# A nanobody against an archaeal cupin domain

This site on an archaeal cupin domain-containing protein posed a mixed chemical problem. A glycine-rich stretch offered backbone but few side chains to grip, while small hydrophobic patches lay among lysine, arginine and glutamate residues. A binder had to cover the nonpolar surface without leaving polar groups cut off from water and unpartnered.

Target sequence: MKIIRLNEVPVEERGGYSIKRLFTEKLSKNPDNVGFYETTVPQGGVCGHHYHEQLDEIIMFLTKAQMRVEDKIHSFVQGDIVILKPGDKHEFIAKECELKLIAVKLPNIVEDKVKV

Starting nanobody: QVQLQESGGGLVQAGGSLRLSCAASGRTFKLYTAGWFRQAPGKEREFVTAIHFVIGFTNYADSVKGRFTISRDNAKNTAYLQMNSLKPEDTAVYYCAGDIDDPDDDSDWKFYWGQGTQVTVSS

Predicted structure:
């Protein structure tokens, strides 16, 4: 898995605007479709510990969030990104507030989630 | 059917204590998280506290820190809320809530809500 922290990505200036190149990523599949989801987790709840068997997943946090990976806890703020490959075990935790995130699934496979 | 079984509410004098409990009613479904929200008349439901049953993480709303304590008993599949130094502004319906095994999808959890328990703190 990869973590991109928005505030650590350099700004590139253009004529009258600026960009941040957040990431480029080689996908595990050659997807011909995409799933684009907003996930909401009530404060105190989780998107419980799991992995996906086949899809790549790109997560962008819209709020503060915690992610548990085995015995490690990662903290995030709005705009931070996690890139998850098939087999990457993780959990999202809504600790400080209600958690909101965007999930992009490549390809979109509805029943690809394995609870662990 | 999975349901949250709540107990422990009632009427108490200001400065008093109550203990709430919350258990999943289903022999095979374990609590993964549990906590309480509360709703006073004319107000929106607000977060009070929660606990993670695997790692033991707790979180508290600022308004209850130092007065309320959440705990878990994994063997009994139950969460407890000890409410000390109660104030009239703690008067609300308290809803147990948390993630439990999804009975329709063994690859996921589902966030369930209890029916609510009235807590009334008189001055």
């Amino acid at each position: 898995m990869k973590i991109i922290r928005l505030n650590e990505v350099p700004v590139e200036e253009r004529g009258g605007y600026s960009i941040k190149r957040l990431f480029t990523e080689k996908l595990s599949k050659n997807p011909d479709n995409v799933g684009f989801y907003e996930t909401t987790v009530p404060q105190g709840g989780v998107c419980g510990h799991h992995y996906h068997e086949q899809l790549d997943e790109i997560i962008m946090f819209l709020t503060k969030a915690q992610m548990r990976v085995e015995d490690k806890i990662h903290s995030f703020v709005q705009g931070d990104i996690v890139i998850l490959k098939p087999g990457d075990k993780h959990e999202f935790i809504a600790k400080e507030c209600e958690l909101k995130l965007i999930a992009v699934k490549l390809p979109n496979i509805v029943e690809d989630k394995v609870k662990v | 059917q999975v349901q949250l079984q709540e107990s422990g509410g009632g009427l108490v004098q200001a400065g008093g204590s109550l203990r709430l409990s919350c258990a999943a009613s289903g022999r095979t479904f374990k609590l993964y998280t549990a906590g309480w929200f509360r709703q006073a008349p004319g107000k929106e439901r607000e977060f009070v506290t929660a606990i993670h049953f695997v790692i033991g993480f707790t979180n508290y709303a600022d308004s209850v820190k130092g007065r309320f304590t959440i705990s878990r008993d994994n063997a009994k599949n139950t969460a407890y809320l000890q409410m000390n130094s109660l104030k009239p502004e703690d008067t609300a319906v308290y809803y147990c809530a948390g993630d439990i095994d999804d009975p329709d999808d063994d690859s996921d959890w589902k966030f369930y809500w209890g029916q609510g328990t009235q807590v009334t703190v008189s001055s």

All structures and outcomes described here were computed, by predicting each complex and assessing its interface, and none was measured. Numbering runs sequentially along each chain, with no antibody scheme. Each round began from the best design so far.

## CDR2 beside target K95

The first round made the change N59T in the nanobody's CDR2 loop, and computed binding went up. The asparagine had rested against target K95 and hydrogen-bonded to its backbone. Threonine kept the contact without the bond, and binder F57 now also lay against K95. The shorter, branched side chain may have let this neighbouring ring settle better. N59T was carried forward.

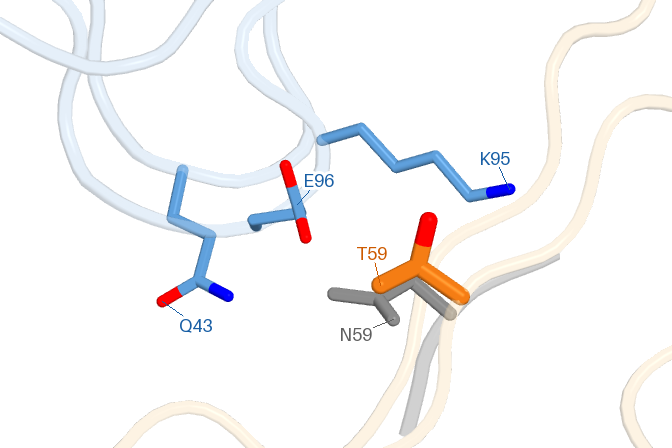
N59T near target Q43, K95 and E96, with the old side chain gray, the new one orange and target residues blue. The close-ups each come from a single predicted structure, whose polar contacts are dashed; the description keeps to bonds found in a majority of the models.

Next came A50L and F57W, both in CDR2, and the modelled interaction got much weaker. Alanine had fitted against target G44, whereas leucine only grazed it. The tryptophan left target K95 for Q66, I73 and I93, and binder T33 and F111 lost contact with target V46 and P42, respectively. Added bulk probably shifted the binder, though this round alone could not say which change was responsible.

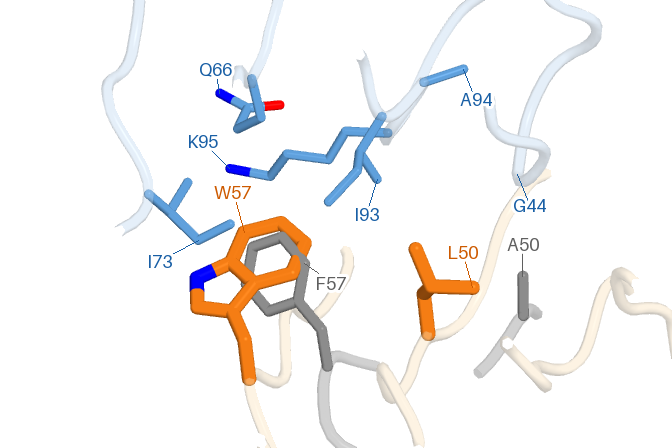
A50L and F57W with target G44, Q66, I73, I93 and K95.

## The charged patches: target K113 and K115, R68 and E91

D108Y, in CDR3, was predicted to diminish binding. The aspartate had formed a salt bridge with target K113 and, through its backbone, a hydrogen bond to K115. Tyrosine merely leaned on K113. The backbone of binder D102, D105 and D106 gained bonds to K115, but these apparently did not make up for the lost charge pair.

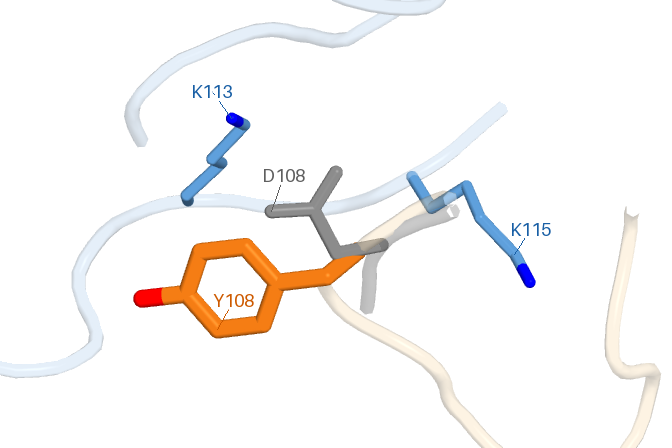
D108Y beside target K113 and K115.

With the CDR2 changes H52L and I55E, computed binding went down steeply. The histidine had hydrogen-bonded to target E91, and the isoleucine had lain against target R68. The new complex could not be modelled reliably, so its contacts are unknown. Leucine's side chain cannot supply that bond, and glutamate is costly to bury even near an arginine, so either change could have contributed.

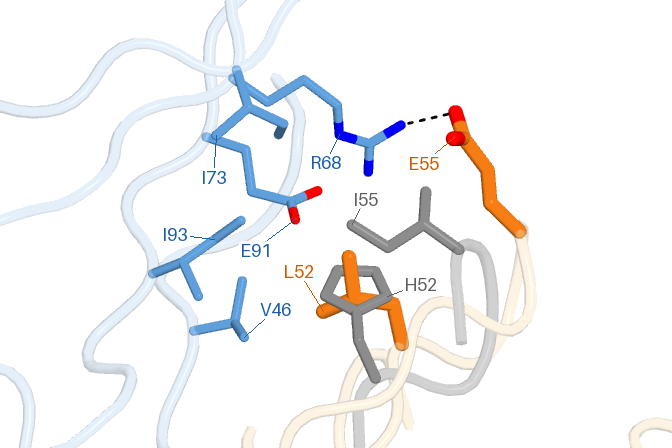
H52L and I55E with target R68, I73, E91 and I93.

Introducing D106W in CDR3 made the modelled interface deteriorate. The aspartate had only skimmed target K115. The tryptophan formed a main-chain hydrogen bond with the K115 backbone, and binder D102 and D105 also gained bonds to that lysine. These gains do not explain the decline, although removing negative charge near the lysines may have mattered.

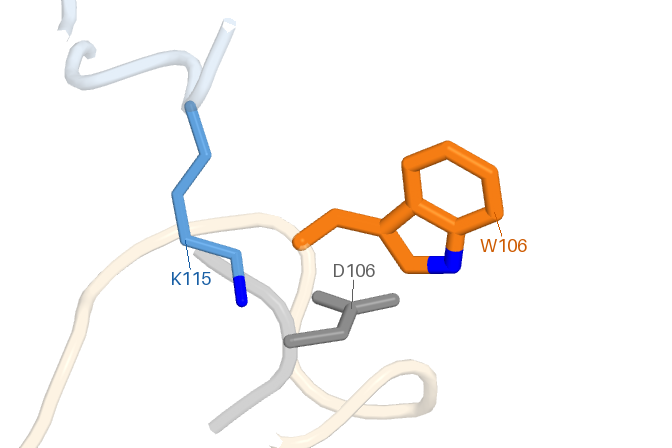
D106W next to target K115.

## CDR1 and CDR2 around target V46, E91 and I93

The CDR1 change Y32F left the modelled interaction far weaker. Tyrosine had sat against target V46 and E91 while hydrogen-bonding to R68 and E91. Phenylalanine, lacking the hydroxyl, made only glancing contact with the charged pair, and binder I55 came away from R68. A rigid ring without a polar tip seemed poorly suited to these charged neighbours.

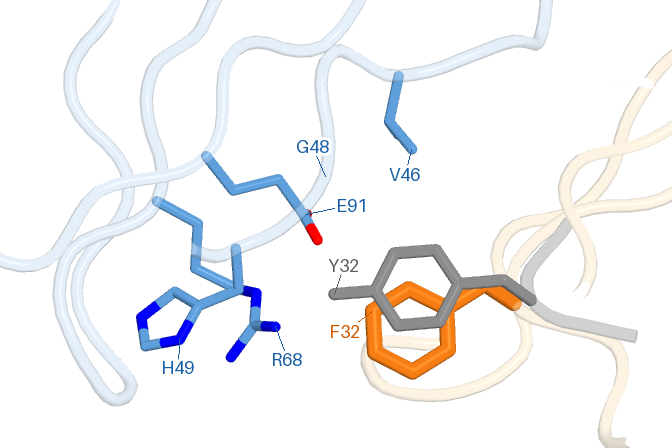
Y32F among target V46, R68 and E91.

When F57W was tried alone in CDR2, computed binding stayed about level. The larger ring kept the contact with target K95 and also reached I93, to no clear benefit, so phenylalanine stayed. This suggested that the earlier paired loss came from A50L, alone or in combination, with leucine perhaps too large to sit against target G44.

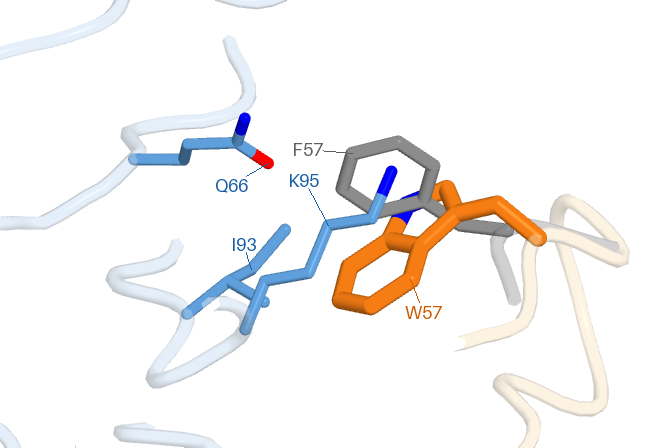
F57W with target Q66, I93 and K95.

Back in CDR1, Y32S sent computed binding down. Serine scarcely reached target V46 and E91 and made none of tyrosine's hydrogen bonds. Binder T33 and H52 picked up contacts with target G45 and I93, respectively. A small side chain may have let its neighbours close in, which could be why the loss was milder than with phenylalanine.

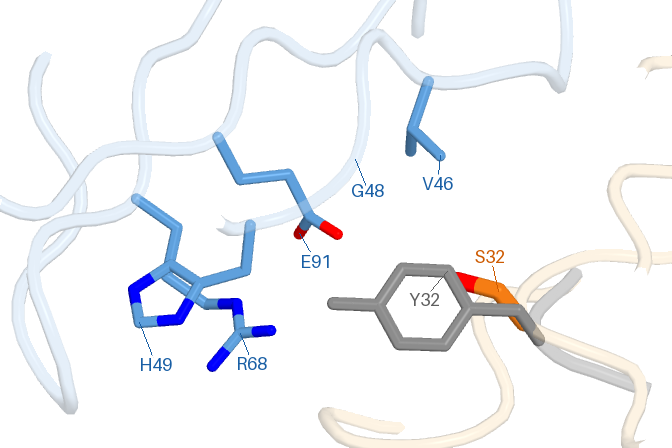
Y32S among target V46, R68 and E91.

## CDR3 from target K113 to P42

Together, S107D and D108R in CDR3 were predicted to diminish binding. Position 107 was marginal to the interface before and after. Arginine at 108 gave up the salt bridge to target K113 and hardly engaged either K113 or K115, as might be expected of a positive side chain facing lysines. The new aspartate next door did not take over the bridge.

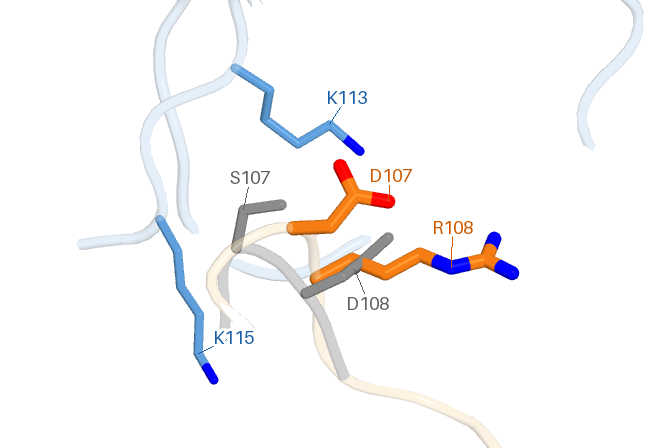
S107D and D108R beside target K113 and K115.

Farther along CDR3, F111Y made little difference to the modelled interaction and was not kept. Phenylalanine had covered target P42 and G45, while tyrosine held only P42 and its hydroxyl found no target partner. Hydrogen bonds gained elsewhere, to target K95 and K115, brought no net advantage.

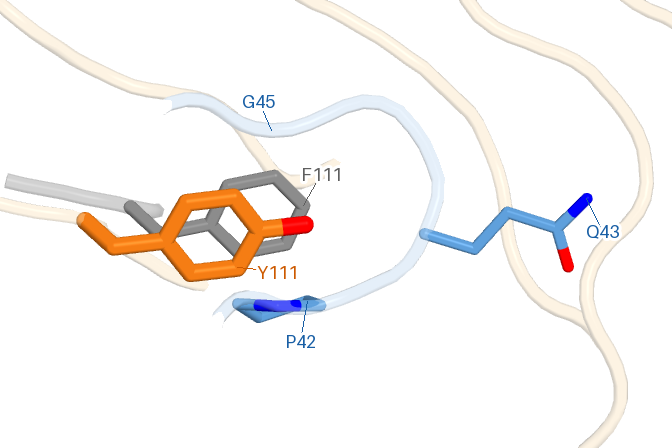
F111Y with target P42, Q43 and G45.

## CDR1 and CDR3 along the target's G44–V46 strand

Computed binding held roughly steady with Y32L in CDR1. Leucine kept tyrosine's contact with target V46 but lost the bonds to R68 and E91, so those bonds were not indispensable. Phenylalanine and serine had both lost their hold on V46, which suggested that this nonpolar contact was the more important feature. Tyrosine remained in the best design so far.

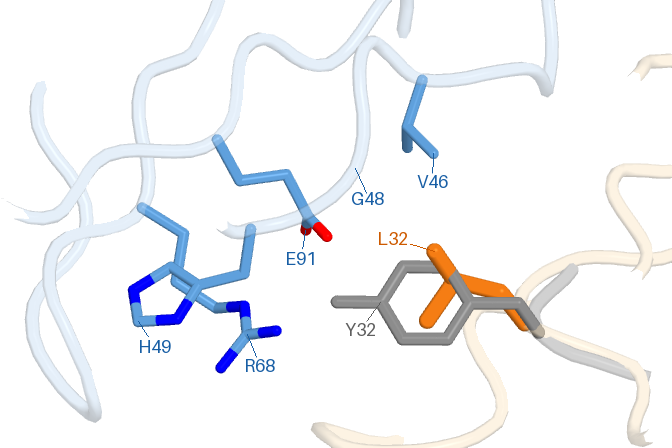
Y32L among target V46, R68 and E91.

The modelled interface deteriorated sharply when Y32F was combined with its CDR1 neighbour T33I. Threonine had hydrogen-bonded to the backbone of target G44 and, like the tyrosine, touched V46. The changes stripped the hydroxyl from both positions, and no dependable placement of the binder emerged. Because Y32F was already very costly alone, the share due to T33I is unknown.

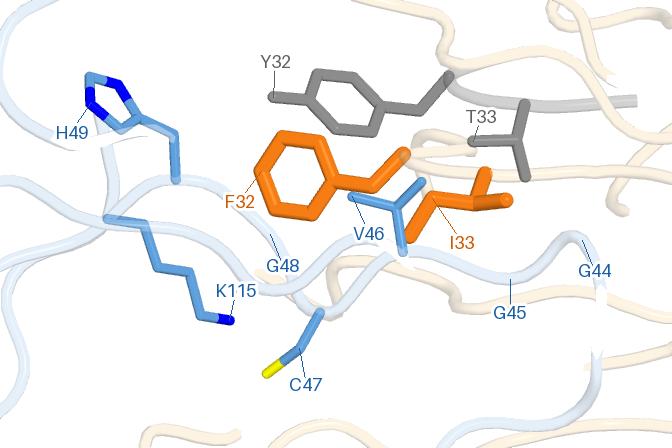
Y32F and T33I along target G44 to H49.

Pairing F57P in CDR2 with D99E in CDR3 drove computed binding far down. Proline had no lasting contact with the target, where phenylalanine had met K95. Glutamate kept the aspartate's hydrogen bond to the backbone of target V46 and also touched G45. The missing ring was the visible loss, but the two effects could not be separated here.

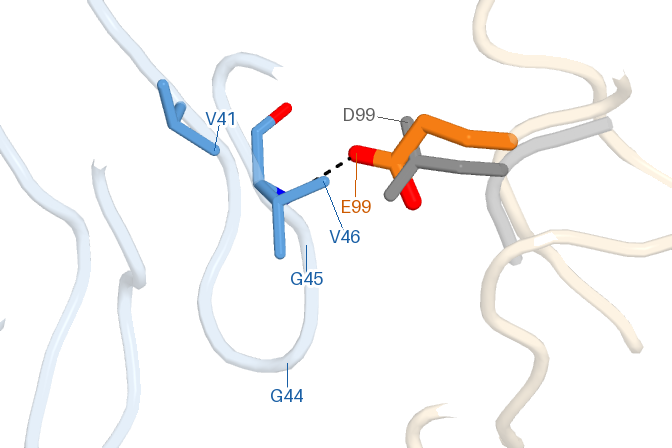
D99E with target V41, G44, G45 and V46.

Another round joined D99E to the CDR2 reversion T59N, and the modelled interaction became much weaker. Asparagine regained its bond to the backbone of target K95. Glutamate again reached target G45, while binder F111 lost its contact there and binder D108 lost its backbone bond to K115.

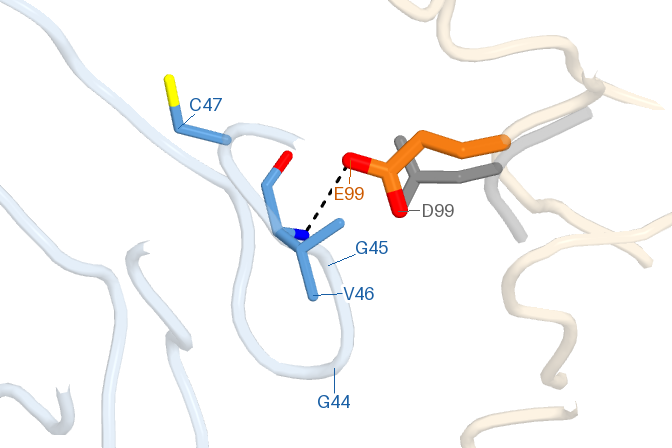
D99E against target G44 to C47.

D99E by itself was predicted to diminish binding greatly, enough to account for the two preceding results without their other changes. The charge and the bond to target V46 were preserved, yet glutamate once more touched G45 as binder F111 lost it. Its extra methylene probably crowded a spot where aspartate just fitted.

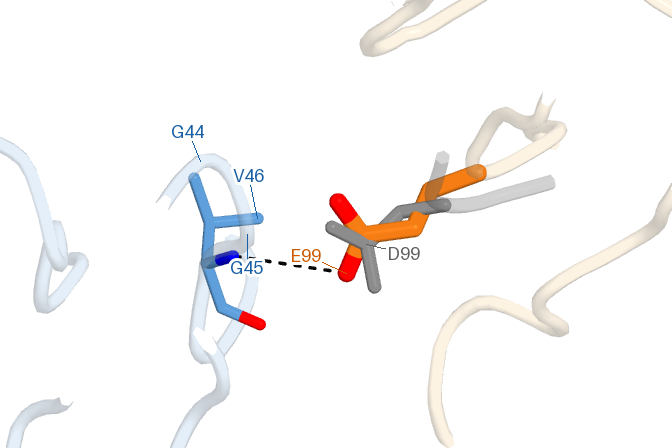
D99E beside target G44, G45 and V46.

With Y32V in CDR1 and D99L in CDR3, computed binding went down. Both new side chains only brushed target V46, and the hydrogen bonds from both positions vanished. Binder F111 also came off target P42 and G45, although binder T59 gained bonds to Q43 and K95. Hydrophobicity alone seemed insufficient around V46, but neither change was tested separately.

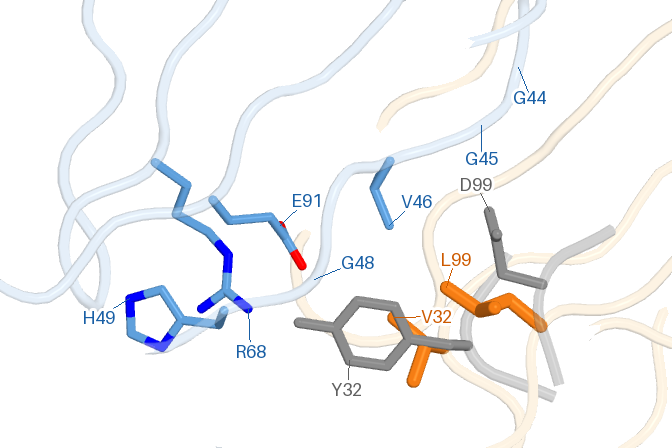
Y32V and D99L with target G45, V46, R68 and E91.

## Around target K115, H49 and K95

On its own, the CDR3 change S107D left the modelled interface about as good as before and was not adopted. Like serine, aspartate stayed at the fringe of target K115 and formed no salt bridge. This pointed to D108R as the likely cause of the loss when the two were paired.

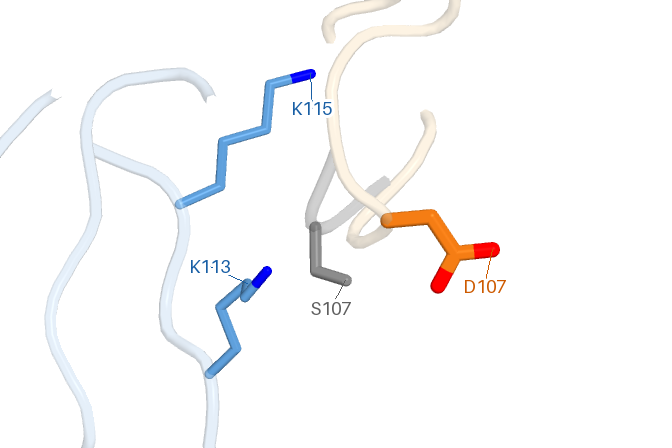
S107D near target K113 and K115.

T58I in CDR2 together with W109F in CDR3 was predicted to boost binding. Position 58 remained at the margin of target K95, and phenylalanine kept tryptophan's contacts with target G48, H49 and K115. The backbone of binder D102, D105 and D106 gained bonds to K115, while D108 lost its own and binder T59 slipped off K95. The smaller ring may have helped CDR3 settle, but the same bonds had appeared in weaker designs, and neither change can be credited alone. Both were kept.

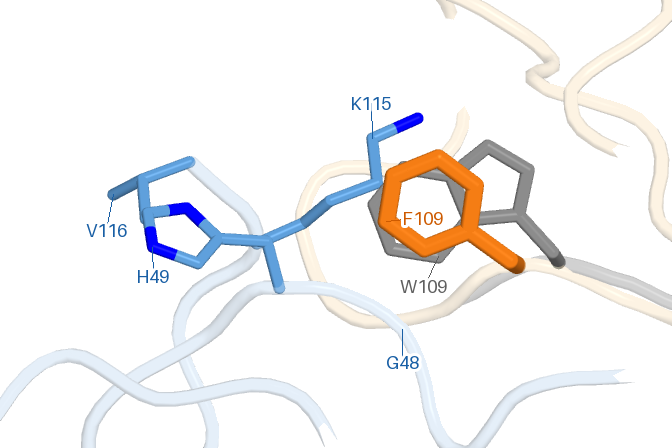
W109F with target G48, H49, K115 and V116.

## The interface as a whole

The best design overall carried T58I, N59T and W109F. Its computed binding was far better than that of the start, and its interface was predicted with confidence.

Final nanobody: QVQLQESGGGLVQAGGSLRLSCAASGRTFKLYTAGWFRQAPGKEREFVTAIHFVIGFITYADSVKGRFTISRDNAKNTAYLQMNSLKPEDTAVYYCAGDIDDPDDDSDFKFYWGQGTQVTVSS

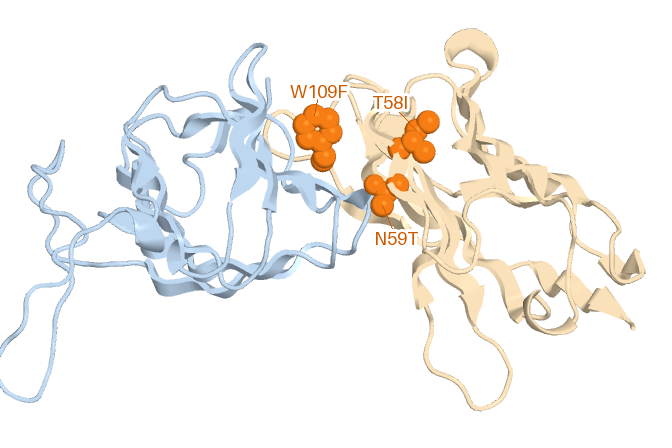
The final complex, with the target pale blue, the binder pale orange and side chains that differ from the start as orange spheres.

The predictions favored a close fit along the target's G44–V46 strand: aspartate at binder position 99 to bond with the backbone, probably a small residue at 50, and a side chain at 32 that stays against V46, as tyrosine and leucine did. Around this centre they favored aromatic rings at binder 57, 109 and 111, where phenylalanine sufficed, along with threonine at 59 and aspartate at 108 to pair with target K113. Binder T33, H52 and I55, facing target G44, E91 and R68, seemed worth preserving, though they were changed only in pairs.

The models argued against lengthening binder D99, placing phenylalanine or serine at 32, adding bulk at 50, and trading the acids at 106 or 108 for large uncharged side chains or, at 108, probably a positive one. Conservative swaps such as D99E and Y32F were among the costliest, so at this site the predictions favored exact fit over chemical resemblance.